Scientist: Our target is a DUF6013 family protein from Burkholderiaceae: MSVHRRSFIESSAAWARVAVCAAALSSVAAYAAPPITVTSKAPADGPTKYTVKVASKVFGNVQETRTISSGQTDDYNWKTAPPGGAVAVPENCPNRSEMTLDPNGAAMRSLSIRLAPVVAADGTATVQMSVQGTAPKGKAAMKAGGKTLQCPQLATLSQIVRFTMPTNGSAKMVALSDGSKVTVSAQR

The starting design is a 65-residue minibinder: DHFFRRFHRDDRRDQIRFLINQIRYLLRKIRRMERHKGDSRRDRNKIFWFKDFVEWLLEQLRALQ

Backbone model:
């Protein structure tokens, strides 16, 4: 005889669910004596607003907010001009296809951050964050079609960071390998 | 950056319980994604990225034991 099955079968689970529903409905008793609102925990799978703020000498200062449900991902993408403006790129530079270009064909900074949060029942988020960035940095001689061109070079960043954080609006700061700082706040 | 210190989770048993629960959640999400995935490169890369997340959490769990 499976006592385990019978003891947690629908009668125990139905009792627990009925008790939870009855506790929510029977808040009348809690409301009668003092007005007590039973605050259930926010659903762990519910959407949370994640604000990402980047402070970087190389990639610039940017900020954006996304709403992300637990176990989902979203991307933050920025394209910005470097100090002094976008960098001219000769059309035949062999590395031109690696660059993020403005409408005039000049090189821009590019930064992409992907978040994947998992929110526990107590409101703690476990976050995996990927950071990918490129920025023009200096020039080098490159050969193309028998010519020597002065082609912009790229500084790159590629990093994965994992951390925990609250979802109460408090901020978490993460330092990247290049000294850039990423501040993440999460609000349920 | 200490993974747990910010949340004042200095109790090893609490840290282990937290990791196990997060890993179980992620494994359920990965299995759901695998059942419903298309053949796109984006779907395969997303699943791989979450599996890498689980492997990292498993390493943290092993370090506590």
């Amino acid at each position: 005889m499976s006592v385990h099955r019978r003891s947690f079968i629908e009668s125990s689970a139905a009792w627990a669910r009925v008790a939870v529903c009855a506790a929510a409905l029977s808040s009348v008793a809690a409301y009668a004596a003092p007005p007590i609102t039973v605050t259930s925990k926010a659903p762990a799978d519910g959407p949370t607003k994640y604000t990402v703020k980047v402070a970087s000498k190389v990639f610039g200062n940017v900020q954006e907010t996304r709403t992300i449900s637990s176990g989902q991902t979203d991307d933050y993408n920025w394209k910005t001009a470097p100090p002094g403006g976008a960098v001219a790129v000769p059309e035949n530079c062999p590395n031109r296809s690696e660059m993020t270009l403005d409408p005039n064909g000049a090189a821009m900074r590019s930064l992409s951050i992907r978040l994947a949060p998992v929110v526990a029942a107590d409101g703690t988020a476990t976050v995996q964050m990927s950071v990918q960035g490129t920025a023009p940095k200096g020039k080098a001689a490159m050969k193309a079609g028998g010519k020597t061109l002065q082609c912009p070079q790229l500084a790159t960043l590629s990093q994965i960071v994992r951390f925990t954080m609250p979802t109460n609006g408090s901020a978490k700061m993460v330092a990247l390998s290049d000294g850039s700082k990423v501040t993440v706040s999460a609000q349920r | 950056d200490h993974f747990f210190r910010r949340f004042h989770r200095d109790d090893r048993r609490d840290q282990i319980r937290f990791l196990i629960n997060q890993i179980r959640y992620l494994l359920r999400k990965i299995r759901r994604m695998e059942r419903h995935k298309g053949d796109s490169r984006r779907d395969r890369n997303k699943i791989f990225w979450f599996k890498d997340f689980v492997e990292w959490l498993l390493e943290q769990l092993r370090a506590l034991q």

How does it sit?

Colleague: Its two helices and N-terminal loop lie against the target's strands and neighbouring loops, largely through aromatic side chains. The structures and binding changes here all come from a model's predictions, not from measurements.

Scientist: The first design has tyrosine in place of Lys29 and glutamine in place of Phe53. What happens?

Colleague: Lys29 rests on the target's Gly71, while Phe53, in the second helix, lies across its Thr126, Val127, Gln128 and Arg162. Predicted affinity is far lower, with no reliable pose. Losing a broad nonpolar surface could explain that, but either substitution may contribute. The starting design remains the current lead.

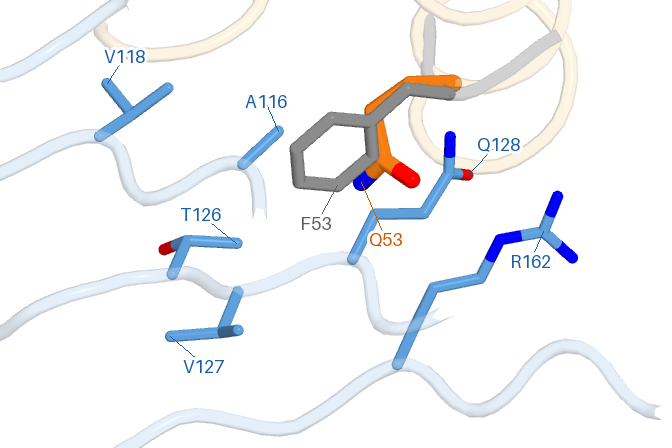
Glutamine in place of Phe53, overlaid on the lead's pose near target Thr126, Gln128 and Arg162, with the old side chain gray, the new one orange and target residues blue. These views use one predicted model apiece and draw its polar contacts as dashes; the text goes by what most predictions agree on, which may be fewer bonds.

Scientist: What about tyrosine in place of Asp10?

Colleague: Asp10 sits in the N-terminal loop and makes no lasting contact with the target. The design is predicted to bind much worse, and its placement is uncertain. The contacts don't explain why.

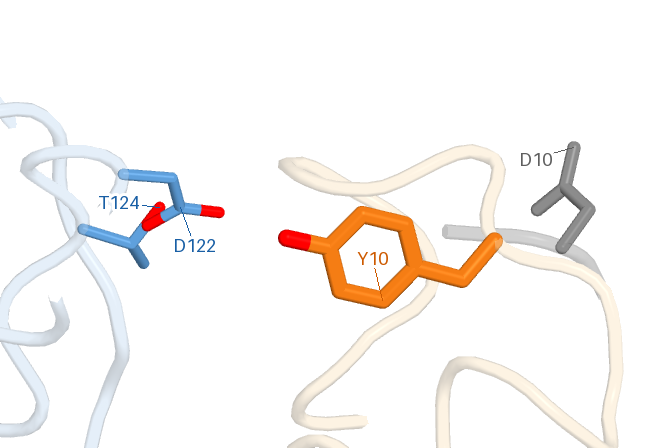
Tyrosine in place of Asp10, overlaid near target Asp122 and Thr124.

Scientist: And valine in place of Phe18, with lysine in place of Asp52?

Colleague: Phe18, in the first helix, covers the target's Thr124 and Thr164, and Asp52 forms a salt bridge with its Arg162. The pair is predicted to diminish binding sharply, leaving no dependable pose. Valine has less reach, and lysine would face another positive charge, so both are plausible causes.

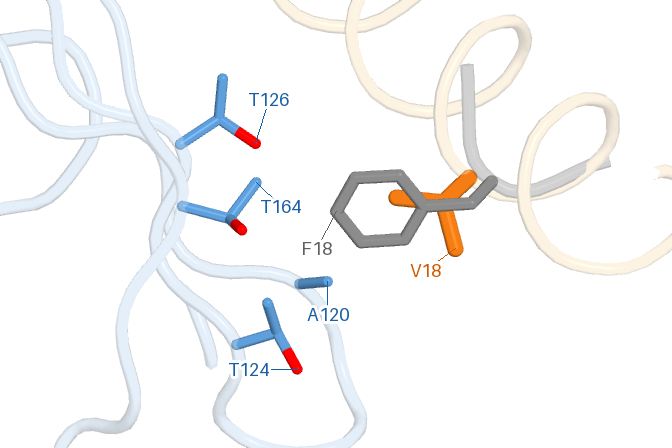
Valine in place of Phe18, overlaid near target Ala120, Thr124 and Thr164.

Scientist: Suppose we have methionine in place of Tyr25 and leucine in place of Phe53.

Colleague: Tyr25 hydrogen-bonds to the target's Asp45 and Ser70 and leans on its Val118; Phe53 covers the strand around Val127. Predicted affinity is much lower, and no clear arrangement emerges. Both replacements are hydrophobic, but two flat rings and a hydroxyl are gone, so greasiness alone seems insufficient for this pair.

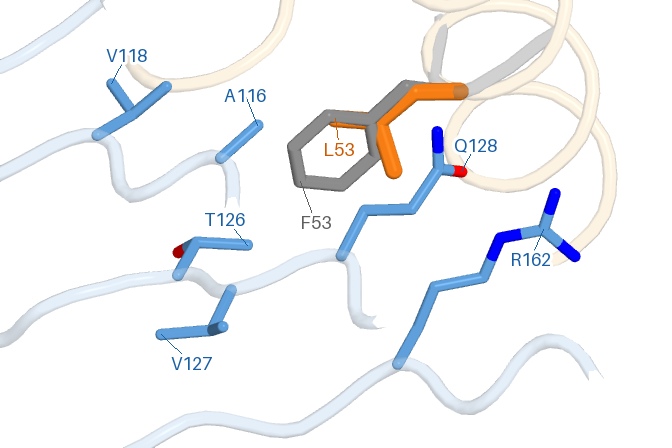
Leucine in place of Phe53, overlaid near target Thr126, Val127, Gln128 and Arg162.

Scientist: How does tryptophan in place of Phe53 fare alone?

Colleague: The phenyl ring it replaces spans the target's Thr126 to Gln128 and reaches Arg162. This design is predicted to bind far worse, without a trustworthy pose. The larger ring may not fit. Alongside the glutamine and leucine designs, this suggests a site suited to phenylalanine's particular shape, though only tryptophan appears in isolation.

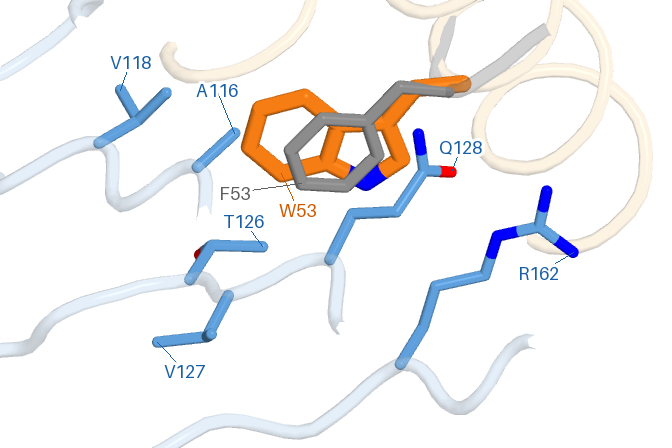
Tryptophan in place of Phe53, overlaid near target Ala116, Thr126, Gln128 and Arg162.

Scientist: What of glutamine in place of both Tyr25 and Trp49?

Colleague: Tyr25 holds the target's Ser70 loop. Trp49, in the second helix, lies against the target's Thr73, Arg114, Ala116, Gln128 and Ser130, and its backbone hydrogen-bonds to Gln128. Predicted affinity is drastically lower, and the pose is unresolved. Flexible polar chains probably cannot replace so much ring surface, though the two effects are inseparable.

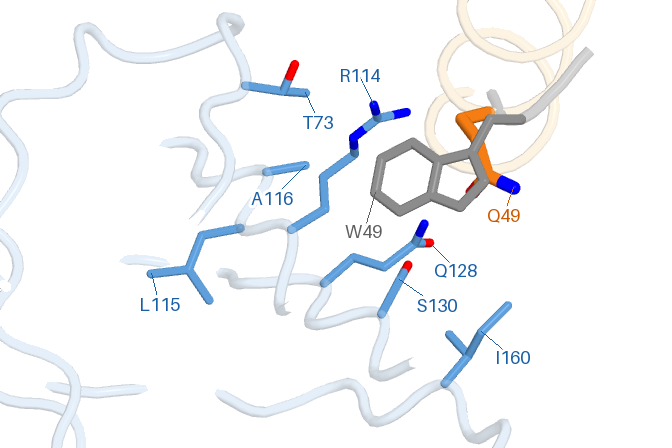
Glutamine in place of Trp49, near target Thr73, Arg114, Ala116 and Gln128.

Scientist: And glutamine in place of Leu57?

Colleague: Leu57, further along that helix, only grazes the target's Thr126. The substitution is predicted to diminish binding greatly, with no convincing pose. So slight a contact hardly explains it; perhaps leucine helps pack the binder's own helices together.

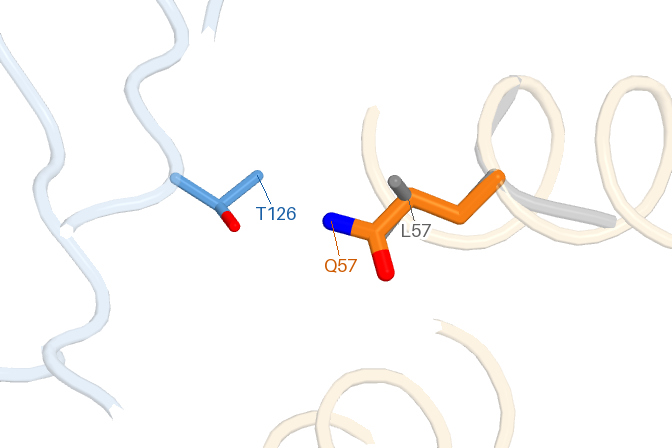
Glutamine in place of Leu57, overlaid near target Thr126.

Scientist: Back in the N-terminal loop, what does methionine in place of Phe3 do?

Colleague: Phe3 nestles against the target's Thr126, Arg162, Phe163 and Thr164, with a backbone hydrogen bond to Thr164. The design is predicted to bind worse. Met3 finds no steady partner, and the binder shifts, gaining contacts with the target's Trp15 and Ser26 while Tyr25 loses its bond to the Ser70 backbone. A rigid ring probably anchors this loop better than a flexible chain.

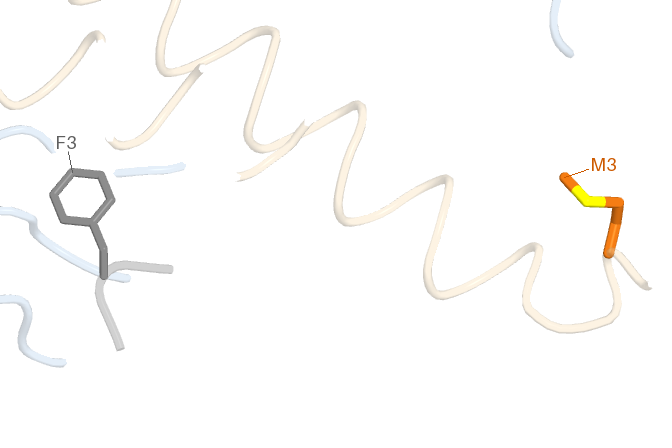
Methionine in place of Phe3, with the old binder overlaid on the new pose and no target residue near enough to draw.

Scientist: Take leucine in place of Phe7 and threonine in place of Trp49.

Colleague: Phe7 touches the target's Thr124 and its stretch from Thr164 to Pro166, while Trp49 covers the patch around Ala116. Predicted affinity is far lower, and the binder has no settled position. Both side chains shrink and lose their rings, which likely leaves gaps at two separate places.

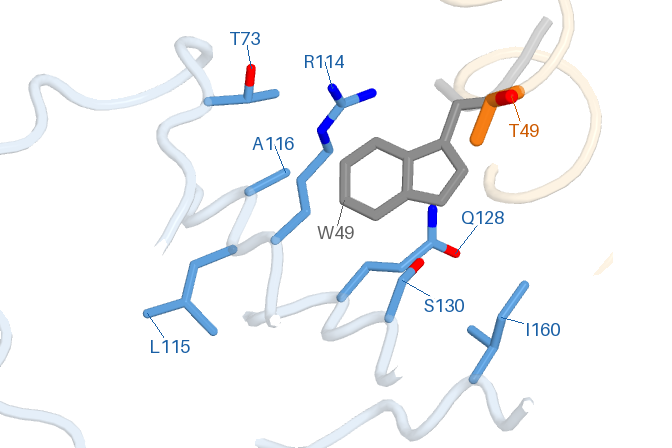
Threonine in place of Trp49, overlaid near target Thr73, Arg114, Ala116 and Gln128.

Scientist: How about methionine in place of Phe7, with alanine in place of Gln22?

Colleague: Phe7 rests by the target's Thr124 and Thr164. Gln22, in the first helix, lies against the target's Val118 and hydrogen-bonds to that residue's backbone and to Thr126. Together they are predicted to diminish binding severely, and no pose is credible. Alanine cannot make those bonds, but losing the ring may matter too.

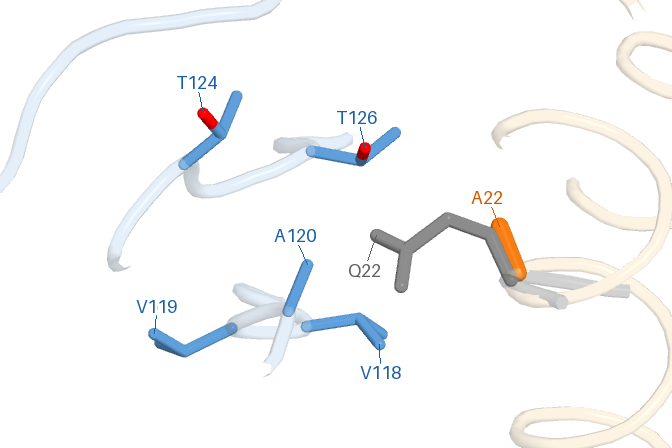
Alanine in place of Gln22, overlaid near target Val118 and Thr126.

Scientist: What follows from lysine in place of Arg6 and arginine in place of Leu26?

Colleague: Arg6 lies against the target's Lys172, positive beside positive, and Leu26 touches its Val118. This design is predicted to bind much worse, with its placement in doubt. Lysine keeps the charge clash, while arginine brings a charge to a nonpolar contact. I suspect the latter, but neither is isolated.

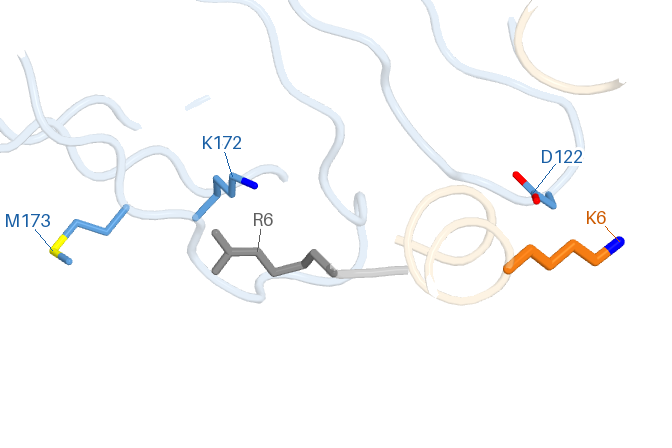
Lysine in place of Arg6, overlaid near target Asp122 and Lys172.

Scientist: And threonine in place of Asp1, with tyrosine in place of Phe3?

Colleague: Asp1 has no regular partner, whereas Phe3 sits against the target's Thr126 and Arg162 through Thr164. Predicted affinity is far lower, with no reliable pose. As with methionine, phenylalanine's particular fit may be lost, here through an added hydroxyl, although the terminal substitution could contribute.

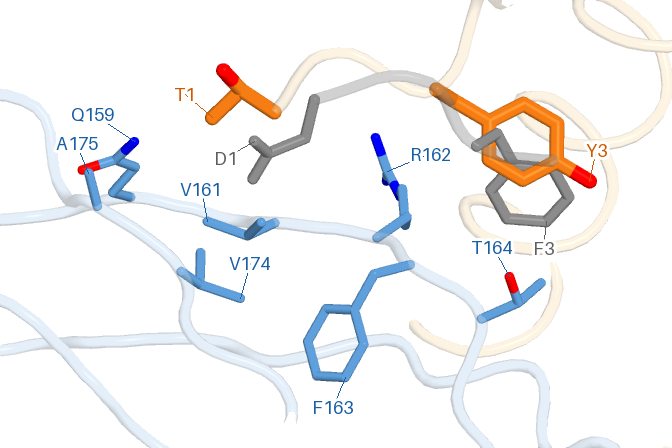
Tyrosine in place of Phe3 and threonine in place of Asp1, overlaid near target Arg162, Phe163 and Thr164.

Scientist: What about phenylalanine in place of Trp49?

Colleague: Trp49 covers the target's Thr73, Arg114, Ala116, Gln128 and Ser130. The substitution is predicted to boost binding greatly, and this design becomes the current lead. Phe49 keeps all those partners and the backbone bond to Gln128. The binder shifts: Tyr25 gains the target's Gly71, and Arg24 and Leu27 reach its Ser26 and Trp15, while Phe7 and Phe18 give up some packing. Perhaps the smaller ring seats more easily while retaining the flat surface that glutamine and threonine lack.

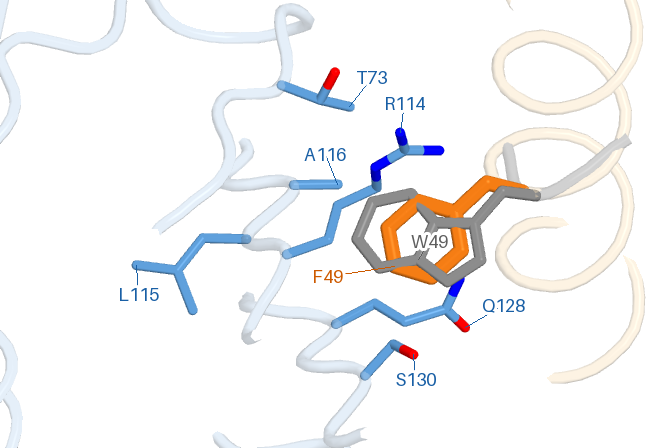
Phenylalanine in place of Trp49, with the old binder overlaid on the new pose, near target Thr73, Arg114, Ala116 and Gln128.

Scientist: On that lead, what do asparagine in place of Asp52 and glutamate in place of Gln65 do?

Colleague: Asp52 pairs with the target's Arg162, and the terminal Gln65 brushes the target's Leu25 and Val28. Predicted affinity is about the same, so neither is kept. The pose shifts, Asn52 hydrogen-bonds to Arg162, and Glu65 has no steady contact. A neutral hydrogen-bond acceptor apparently can serve here, where lysine would offer only a like charge.

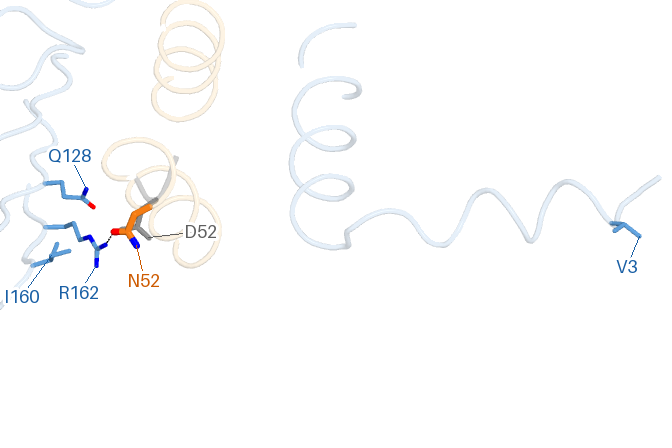
Asparagine in place of Asp52, near target Gln128, Ile160 and Arg162.

Scientist: And aspartate in place of Arg6, with tyrosine in place of Trp56?

Colleague: Arg6 still sits near the target's positive Lys172, and Trp56 rests on its Arg162. The design is predicted to bind better and becomes the current lead, carrying both substitutions along with Phe49. Asp6 forms a salt bridge with Lys172, and Tyr56 stays against Arg162. As the pose adjusts, Phe3, Phe18 and Leu57 gain packing on the target's Arg162, Thr164 and Thr126 respectively, while contacts with its Leu25 and Ser26 disappear. Turning repulsion into attraction is a likely reason, but tyrosine's share is unknown.

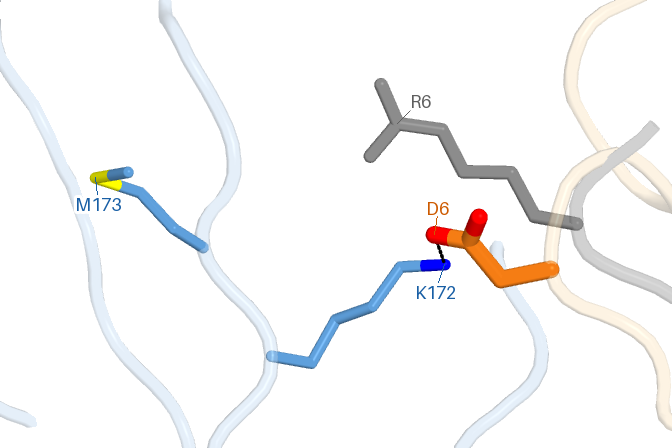
Aspartate in place of Arg6, near target Lys172 and Met173.

Scientist: What does alanine in place of Gln22 do by itself on this lead?

Colleague: Gln22 bridges the target's Val118 backbone and Thr126 with hydrogen bonds. Predicted affinity is lower, so glutamine stays. Ala22 just skims Val118, and the binder shifts, separating His8 from the target's Asp122 and Leu57 from Thr126. The glutamine's bonds probably help hold the helix in register with the strands.

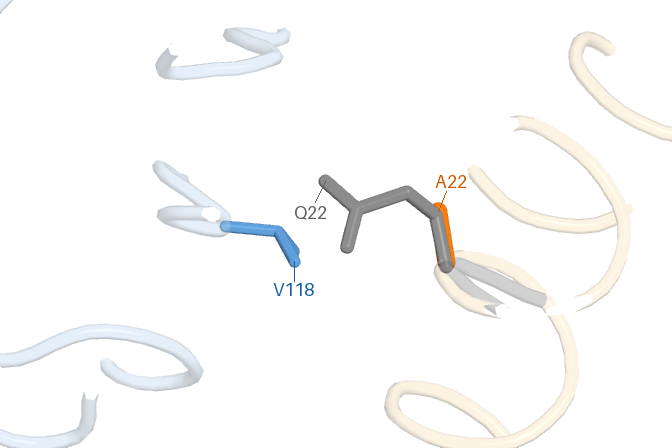
Alanine in place of Gln22, with the old binder overlaid on the new pose, near target Val118.

Scientist: Which design comes out best overall?

Colleague: The one with Asp6, Phe49 and Tyr56. It is predicted to bind far better than the start, with a confidently modelled interface. Its sequence is: DHFFRDFHRDDRRDQIRFLINQIRYLLRKIRRMERHKGDSRRDRNKIFFFKDFVEYLLEQLRALQ

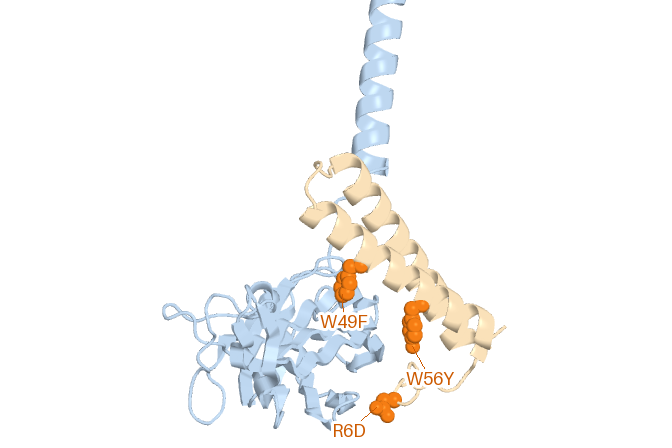
The whole final complex, with the target pale blue, the binder pale orange and the substituted side chains Asp6, Phe49 and Tyr56 as orange spheres.

Scientist: So what does this target want from a binder?

Colleague: The predictions favor close-fitting rings across its strands: phenylalanine at binder position 49 by the target's Ala116 and Gln128, at 53 over Thr126 to Gln128, and at 3 beside Arg162 to Thr164. The binder's Phe7, Phe18, Tyr25, Leu26, Phe50 and Tyr56 extend that packing, though none is tested alone.

They also favor matched polar partners: glutamine at 22 for the target's Val118 backbone and Thr126, aspartate or asparagine at 52 for Arg162, and probably an acid at 6 for Lys172. They argue against tryptophan at 49 or 53, small or flexible replacements for the rings, and positive charges facing Arg162 or Lys172. Even the binder's Asp10 and Leu57, with little direct contact, are best left as they are on this evidence.